A nanobody against an anti-sigma factor antagonist

The starting design is a nanobody that sets all three CDR loops against a mostly helical face of its target, an anti-sigma factor antagonist. All structures and binding changes here are computed, and none has been checked by experiment.

Target: MIINTERLPHANILTPAVRRLDASVAATFKASVTEEIGDDRKALIVDFSKVDFIDSSGLGMLVSLFKLMNGKGDMALCSLNPGIMNMFTLTRMDRIFRIYPDKSSALAQLGQ

Starting nanobody: QVQLQESGGGLVQPGGSLRLSCAASGFTSDVLLESWVRQAPGKGLEVVSDIPRIEGKTYYADSVRGRFTISRDNAKNTLYLQMNSLKPEDTAVYYCAKLAIDDDGGLKDYRGPGTQVTVSS

Modelled complex:
């Protein structure tokens, strides 16, 4: 299983069950998330608590999900480790995505 | 095909104001983030301000916060930077930049040729 899903009344929390979000998993992860969210209009939270690394393929996948969520519900990321957070800052992905320290912080913002 | 053209630069006294404009054309890709970036003489590039195309948070560098305002006119496909209370340290070439998804699904950063802003007494 490539993702773990926690379904709440107002949000879906998806935790990638991989250490690396790279080309080897990006397409499969995107397909799994798309299937999981379907047409519901809940917020989407991607929890990076188990993810150590992301490359350009993984970033492209996240941007594709962000575009898909436009018109469906809000999207946020949480639990980025310092290395991933630094890479997001350098690529200005932190200007595109809502990023929170942990999933409870993300839920507090998107749940309302 | 893609073209970005800055305008509105010039010479201004300290405390003055300028408004930069960036006209864009030829984009067939999804633009995610629009930016003003500057390069002072002998220095590296500094991101001055970012504005996301989709809902998100506007960014300002600490050096310009409260003095500069980024905005966008979607009808004119034009990005603006209103610069107030200008200081000599704001002297730089200012570039319009856009972050977009290319045909391969990767990210690409586009930048115009720049416009000179000189703040001098």
């Amino acid at each position: 299983m490539i993702i773990n899903t926690e379904r709440l009344p107002h949000a879906n929390i998806l935790t990638p069950a991989v250490r690396r979000l790279d080309a080897s998993v990006a397409a499969t992860f995107k397909a799994s998330v798309t299937e999981e969210i379907g047409d519901d209009r809940k917020a989407l939270i991607v929890d990076f608590s188990k993810v150590d690394f992301i490359d350009s393929s993984g970033l492209g996948m996240l941007v594709s999900l962000f575009k898909l969520m436009n018109g469906k519900g809000d999207m946020a990321l949480c639990s980025l480790n310092p290395g991933i957070m630094n890479m997001f800052t350098l690529t200005r992905m932190d200007r595109i995505f809502r990023i929170y320290p942990d999933k409870s912080s993300a839920l507090a913002q998107l749940g309302q | 095909q893609v073209q970005l053209q800055e305008s509105g630069g010039g010479l201004v006294q300290p405390g003055g104001s300028l408004r930069l404009s960036c006209a864009a054309s030829g984009f067939t890709s999804d633009v995610l983030l629009e930016s003003w970036v500057r390069q002072a003489p002998g220095k590296g590039l500094e991101v001055v301000s970012d504005i996301p195309r989709i809902e998100g948070k506007t960014y300002y560098a600490d050096s310009v916060r409260g003095r500069f305002t980024i905005s966008r006119d979607n009808a004119k496909n034009t990005l603006y930077l209103q610069m107030n209370s200008l200081k000599p340290e704001d002297t730089a070439v200012y570039y319009c930049a856009k972050l977009a998804i290319d045909d391969d699904g990767g990210l690409k950063d586009y930048r115009g040729p720049g416009t000179q802003v000189t703040v001098s007494s």

Numbering is sequential along each chain, not by antibody convention. The binder's L32, I54, I101 and L107 cover a hydrophobic patch formed by target V63, F66, M93 and I96. Beside it, target R92 and R95 are surrounded by binder L33, S35, D50, Y59 and D109, while binder D30 pairs with target K67. Every swap is in the binder.

The first mutant is G106→V, at a CDR3 glycine with no stable hold on the target. It is predicted to match the starting design, which stays. The valine only grazes target S56 and S57, and binder V47 now meets target R92, apparently too little to matter.

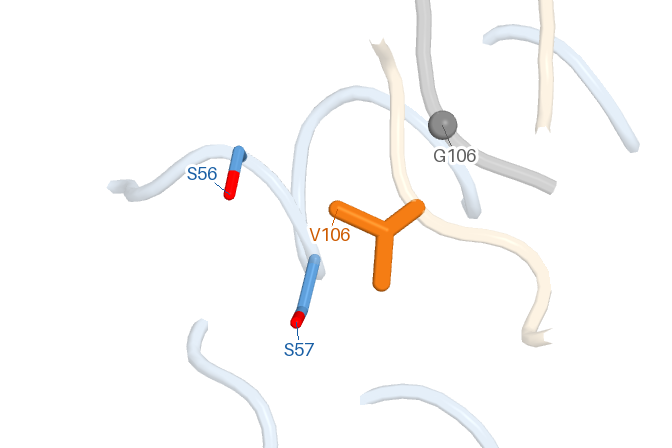
G106→V near target S56 and S57, with the old side chain gray, the new one orange and target residues blue. Throughout, dashed lines are the polar contacts of just the one model drawn; only those that persist from model to model count as bonds in the text.

E55→Y/K57→Q changes CDR2, where E55 has no lasting contact and K57 brushes target R95. Taken as a pair, the swaps appear neutral for predicted binding and are dropped. The tyrosine lies against target F66 while the glutamine loses touch, so a small gain may offset a small loss.

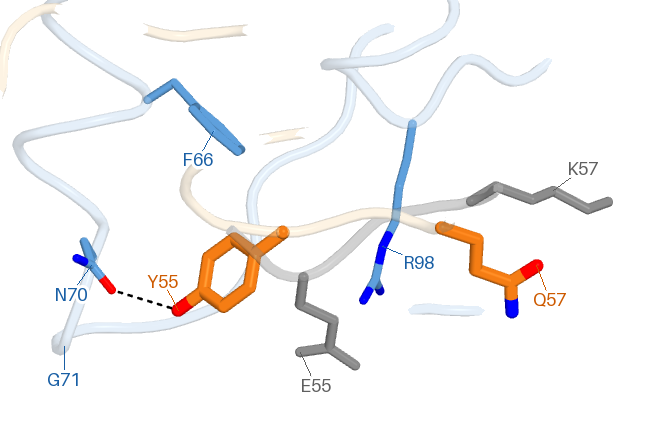
E55→Y/K57→Q with target F66, N70, G71 and R98.

E55→R reverses the charge of that same unengaged glutamate. It appears beneficial to predicted binding and is carried forward. The arginine rests on target F66 and forms a salt bridge with target D74, and binder K57 gains a main-chain hydrogen bond to target R95. A long, positive side chain probably suits an aromatic surface with an acid nearby.

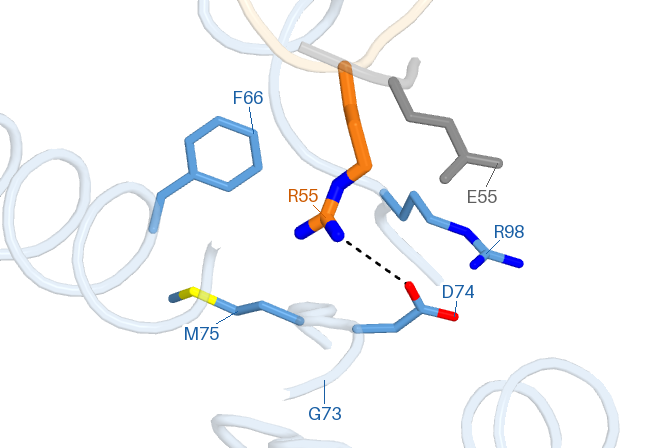
E55→R with target F66, D74 and R98.

G106→V returns on this new background, with the glycine still making no consistent contact. The mutant is expected to match the best design so far and is set aside. The valine merely skims target S56, presumably burying little surface.

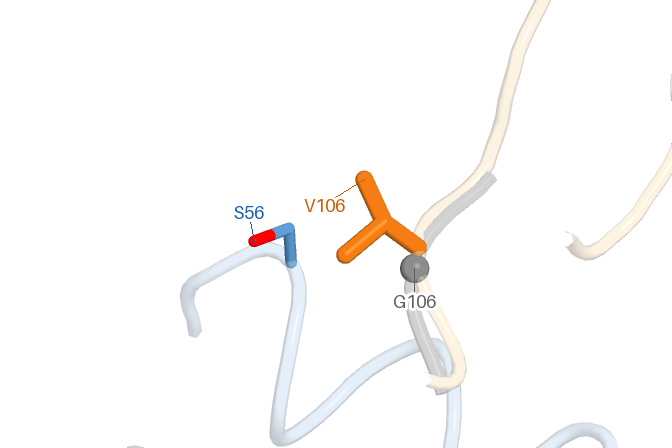
G106→V beside target S56.

In G56→I/K57→W, the old glycine lightly touches target R95 and I96, and the lysine makes the main-chain bond to R95. Together, the swaps appear to disfavor predicted binding and are discarded. The mutant cannot be placed reliably on the target. Added bulk or loss of glycine's flexibility could distort the loop, but neither swap can be singled out.

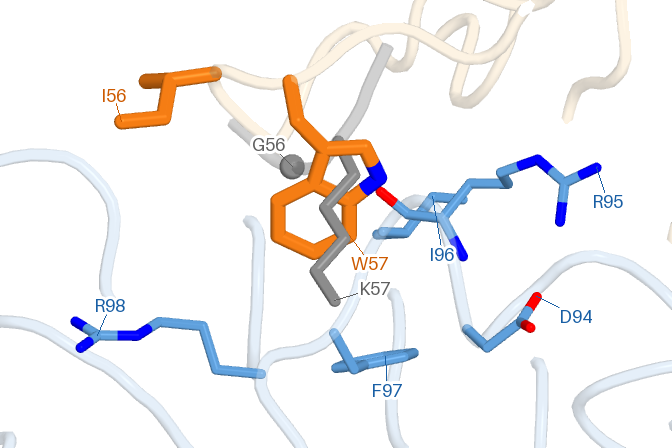
G56→I/K57→W laid onto the earlier design's pose, with target D94 through R98.

R55→Y/L99→G replaces the arginine that meets target F66 and D74, and a CDR3 leucine at the edge of target T91 and M93. The pair appears detrimental to modelled binding and is not kept. No trustworthy pose emerges, so the lost salt bridge and the lost leucine side chain both remain plausible causes.

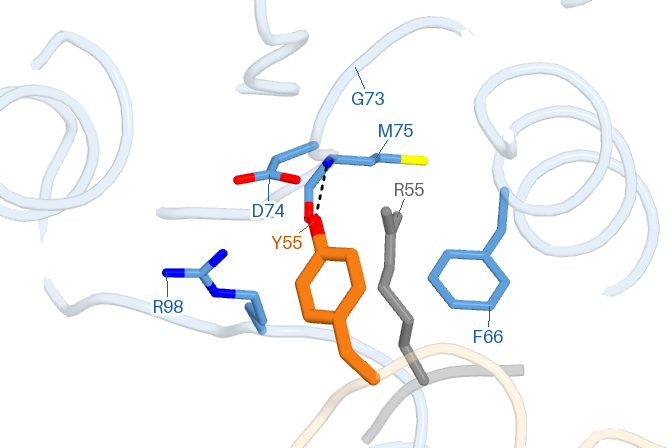
R55→Y with target F66, D74 and R98.

L99→I keeps the size of that leucine, which only brushes target T91 and M93, and moves its branch point. The mutant is predicted to outperform the best design so far and replaces it. The isoleucine settles against target M93, binder V47 meets target R92, and binder R55 hydrogen-bonds to target N70 and the backbone of F66. Such scattered gains suggest that the whole nanobody seats more closely.

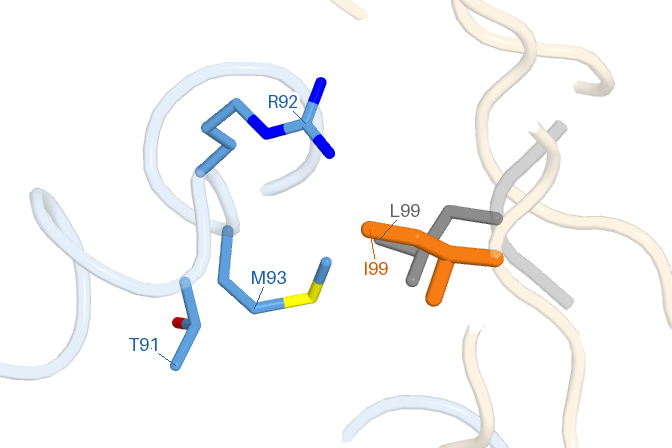
L99→I with target T91, R92 and M93.

I101→V trims a carbon from the CDR3 side chain resting on target V63. Taken on its own, it appears binding-neutral in the model, and isoleucine stays. The valine hardly reaches V63, so a snug fit there may contribute little.

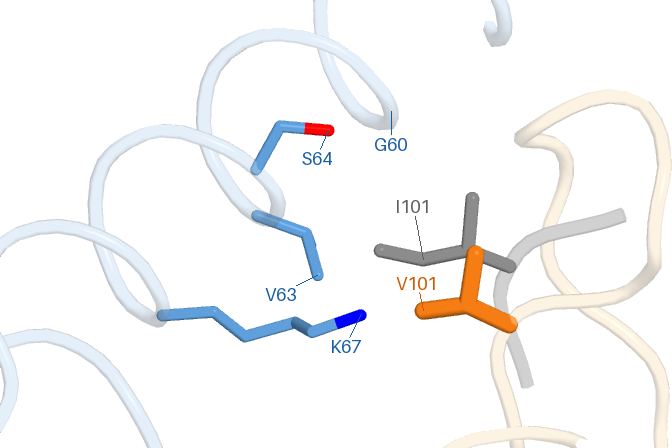
I101→V with target G60, V63, S64 and K67.

D50→Y replaces the CDR2 aspartate that lies against target R92 and R95 and forms salt bridges with both. It appears severely detrimental to predicted binding and is rejected. There is no dependable pose to inspect, but a large neutral ring would give up the charge pairing and probably crowd the arginines.

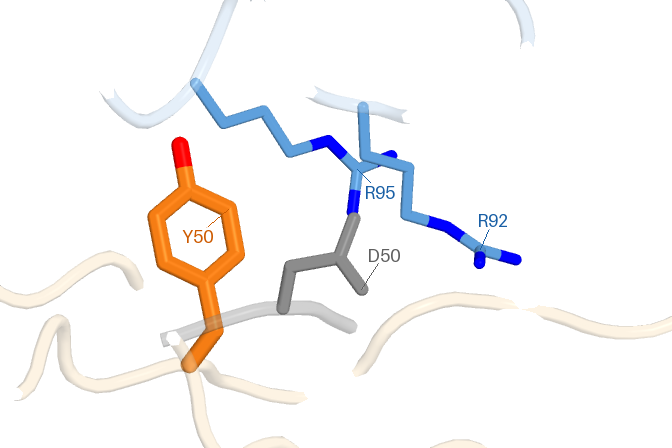
D50→Y with target R92 and R95.

D50→W puts a different aromatic in place of the same arginine-bridging aspartate. This mutant is predicted to fall far below the best design so far, so D50 remains. Again the pose is uncertain. Both rings remove charge and add bulk, so those likely costs cannot be separated.

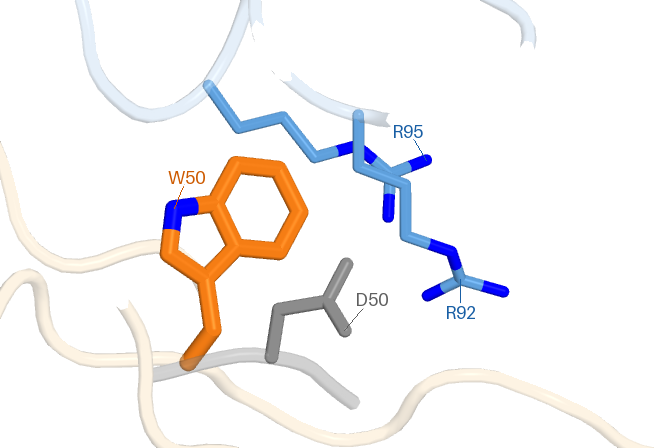
D50→W with target R92 and R95.

P52→V alters a CDR2 proline in glancing contact with target R95 and I96. By itself, it appears to disfavor computed binding and is dropped. The valine does press on target I96, but binder D50 fits less closely against target R92. Binder R55 also loses its hydrogen bonds to target F66 and N70 and approaches the like-charged target R98. Proline may be holding the loop in shape for its neighbors.

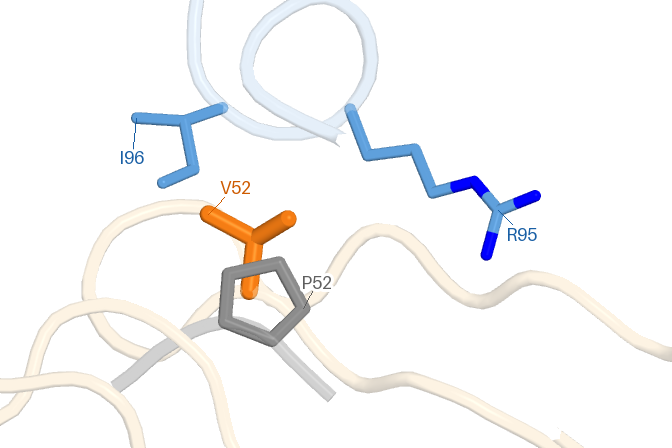
P52→V with target R95 and I96.

P52→V/G105→D changes that proline along with a CDR3 glycine that skims target S57, G60 and M61. The combination appears detrimental to predicted binding and is left behind. The aspartate gains a salt bridge to target K30 and a hydrogen bond to target S64. However, binder L33 and D50 loosen against target R95, and binder R55 loses its bond to the backbone of target F66, which may outweigh the gains.

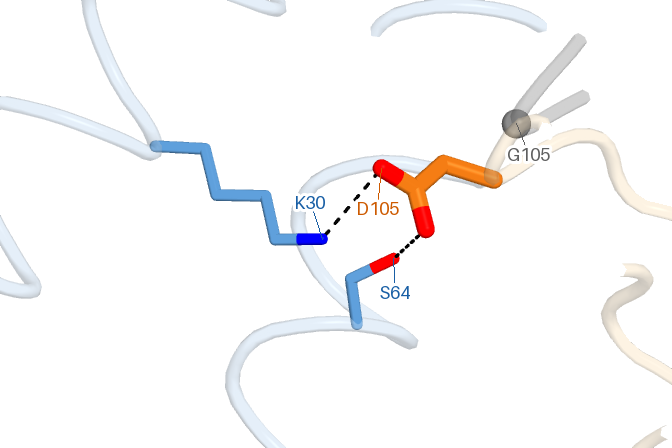
G105→D with target K30 and S64.

G106→V/D109→I changes two CDR3 residues. The glycine now grazes target S56, while the aspartate, originally paired with target R92, no longer has a steady partner. The mutant is predicted to outperform the best design so far, and both swaps are kept. The valine sits against target S56, and the isoleucine lightly touches target L90 and T91. Binder P52 and I54 close onto target I96, and binder I99 shifts from target M93 to T91. Shedding an idle charge near nonpolar surface may help, but the valine was neutral alone only on earlier backgrounds, so the credit belongs to the pair.

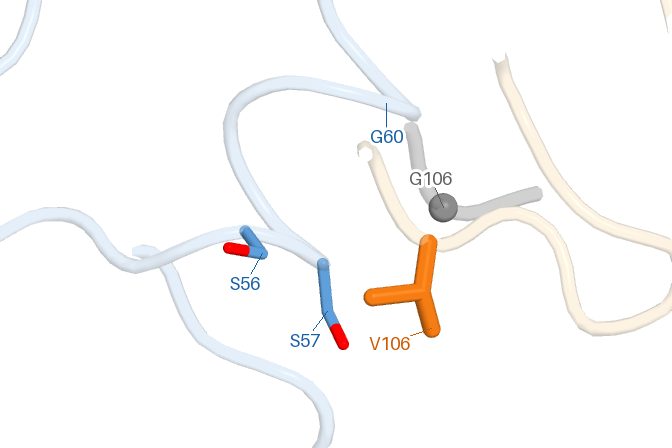
G106→V with target S56, S57 and G60.

G105→D now comes alone, at a glycine lying lightly over target S56, S57, G60 and M61. Taken on its own, it appears to disfavor predicted binding, and glycine stays. The bonds to target K30 and S64 form again. Binder R55, though, trades its hydrogen bonds to target F66 and N70 for a salt bridge to target D74, close to the positive R98. The local gain seems to be paid for in CDR2.

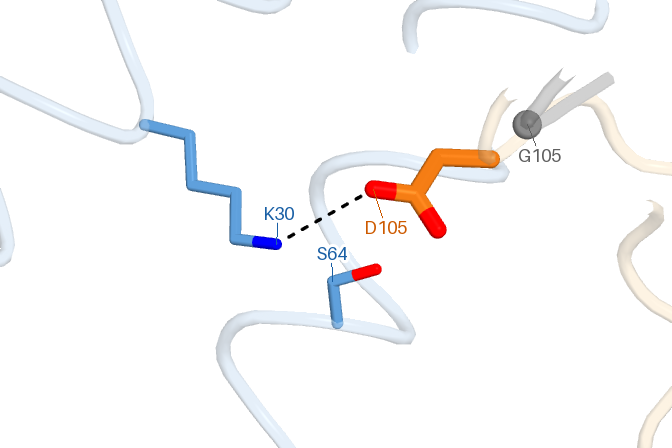
G105→D beside target K30 and S64.

L33→K replaces the CDR1 leucine that leans on target R92 and R95. It appears strongly detrimental to modelled binding and is rejected. No reliable pose results, but a positive charge beside two arginines would likely be repelled, whereas leucine can cover their aliphatic stems.

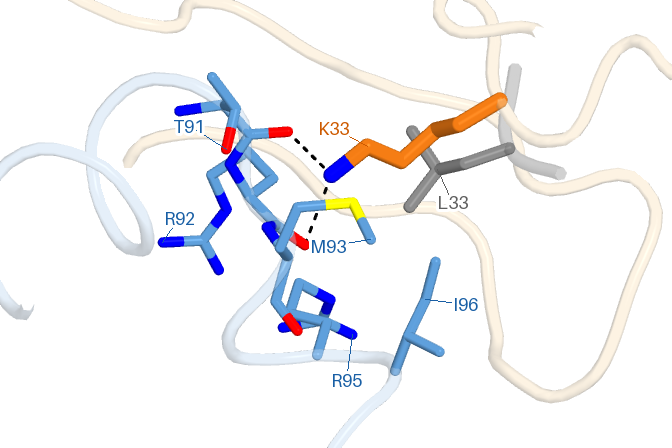
L33→K with target R92, M93, R95 and I96.

L32→I reshapes the neighboring leucine, which at this stage rests on target V63. The mutant is expected to outperform the best design so far and takes its place. The isoleucine keeps V63 and also reaches target M93, probably filling the hydrophobic patch more fully.

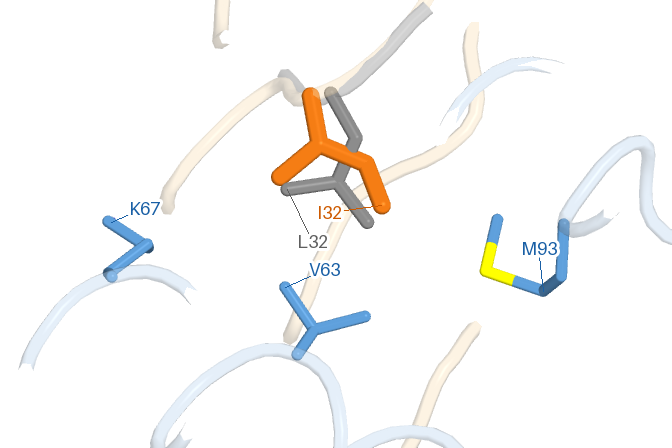
L32→I with target V63, K67 and M93.

P52→V is repeated with the proline now seated against target I96. Alone on this background, it appears to disfavor predicted binding heavily, and proline stays. The valine leans on target R95. Binder I32 exchanges target M93 for I96, binder I54 leaves target I96, and binder R55 again loses its bond to the backbone of target F66. The closer-fitting interface may depend even more on the loop's shape.

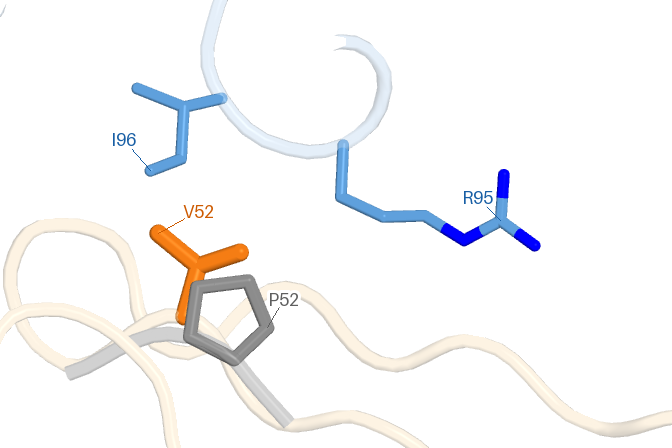
P52→V beside target R95 and I96.

G105→D also returns, with the glycine still skimming target S56, S57, G60 and M61. This time it appears inconsequential for predicted binding and is not adopted. The aspartate again engages target K30 and S64, while binder L107 loses a backbone hydrogen bond to target S56. Here gain and loss seem to cancel.

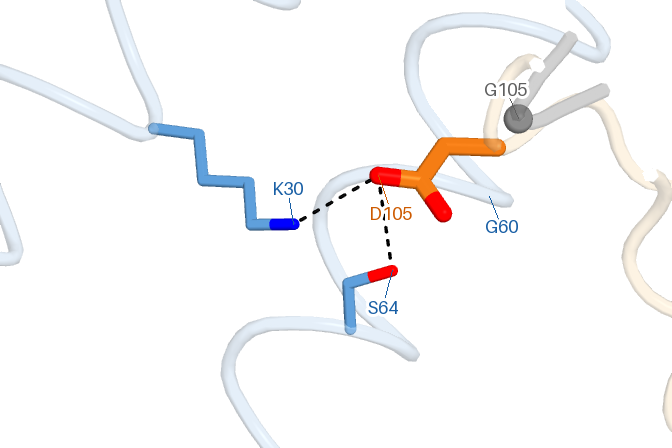
G105→D with target K30, G60 and S64.

D30→Q removes the CDR1 charge that pairs with target K67. The mutant is predicted to match the best design so far, so aspartate stays. The glutamine only brushes K67, suggesting that this salt bridge adds little, perhaps because water competes for it.

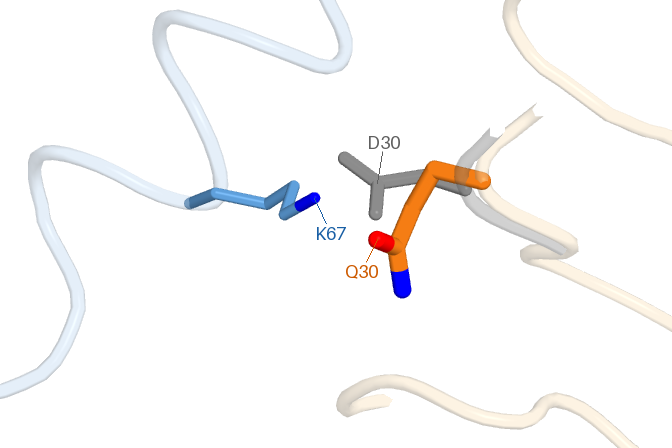
D30→Q with target K67.

The best design overall carries L32→I/E55→R/L99→I/G106→V/D109→I. It is predicted to bind far better than the start, with a confidently modelled interface.

Final nanobody: QVQLQESGGGLVQPGGSLRLSCAASGFTSDVILESWVRQAPGKGLEVVSDIPRIRGKTYYADSVRGRFTISRDNAKNTLYLQMNSLKPEDTAVYYCAKIAIDDDGVLKIYRGPGTQVTVSS

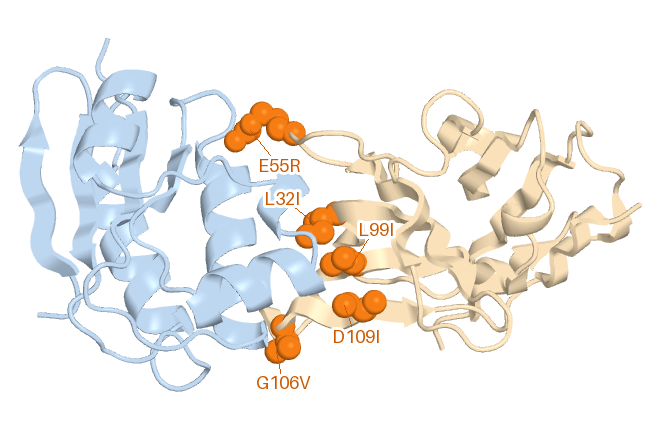
The final complex, with the target pale blue, the binder pale orange and side chains that differ from the start as orange spheres.

The predictions favor a binder that meets target R92 and R95 with a small acid at position 50 and a nonpolar side chain at 33, supported by binder S35 and Y59. Over target V63, T91 and M93, they prefer isoleucine to leucine at binder positions 32 and 99. They also favor arginine at 55 to reach target F66 and N70, proline at 52, and valine at 106 together with isoleucine at 109, flanking binder L107 where it bonds to target S56.

They argue against aromatics at binder position 50, lysine at 33, valine at 52, and bulky residues at 56 and 57 together. An extra salt bridge from position 105 brings no predicted benefit, so a new contact is best weighed against what it disturbs elsewhere.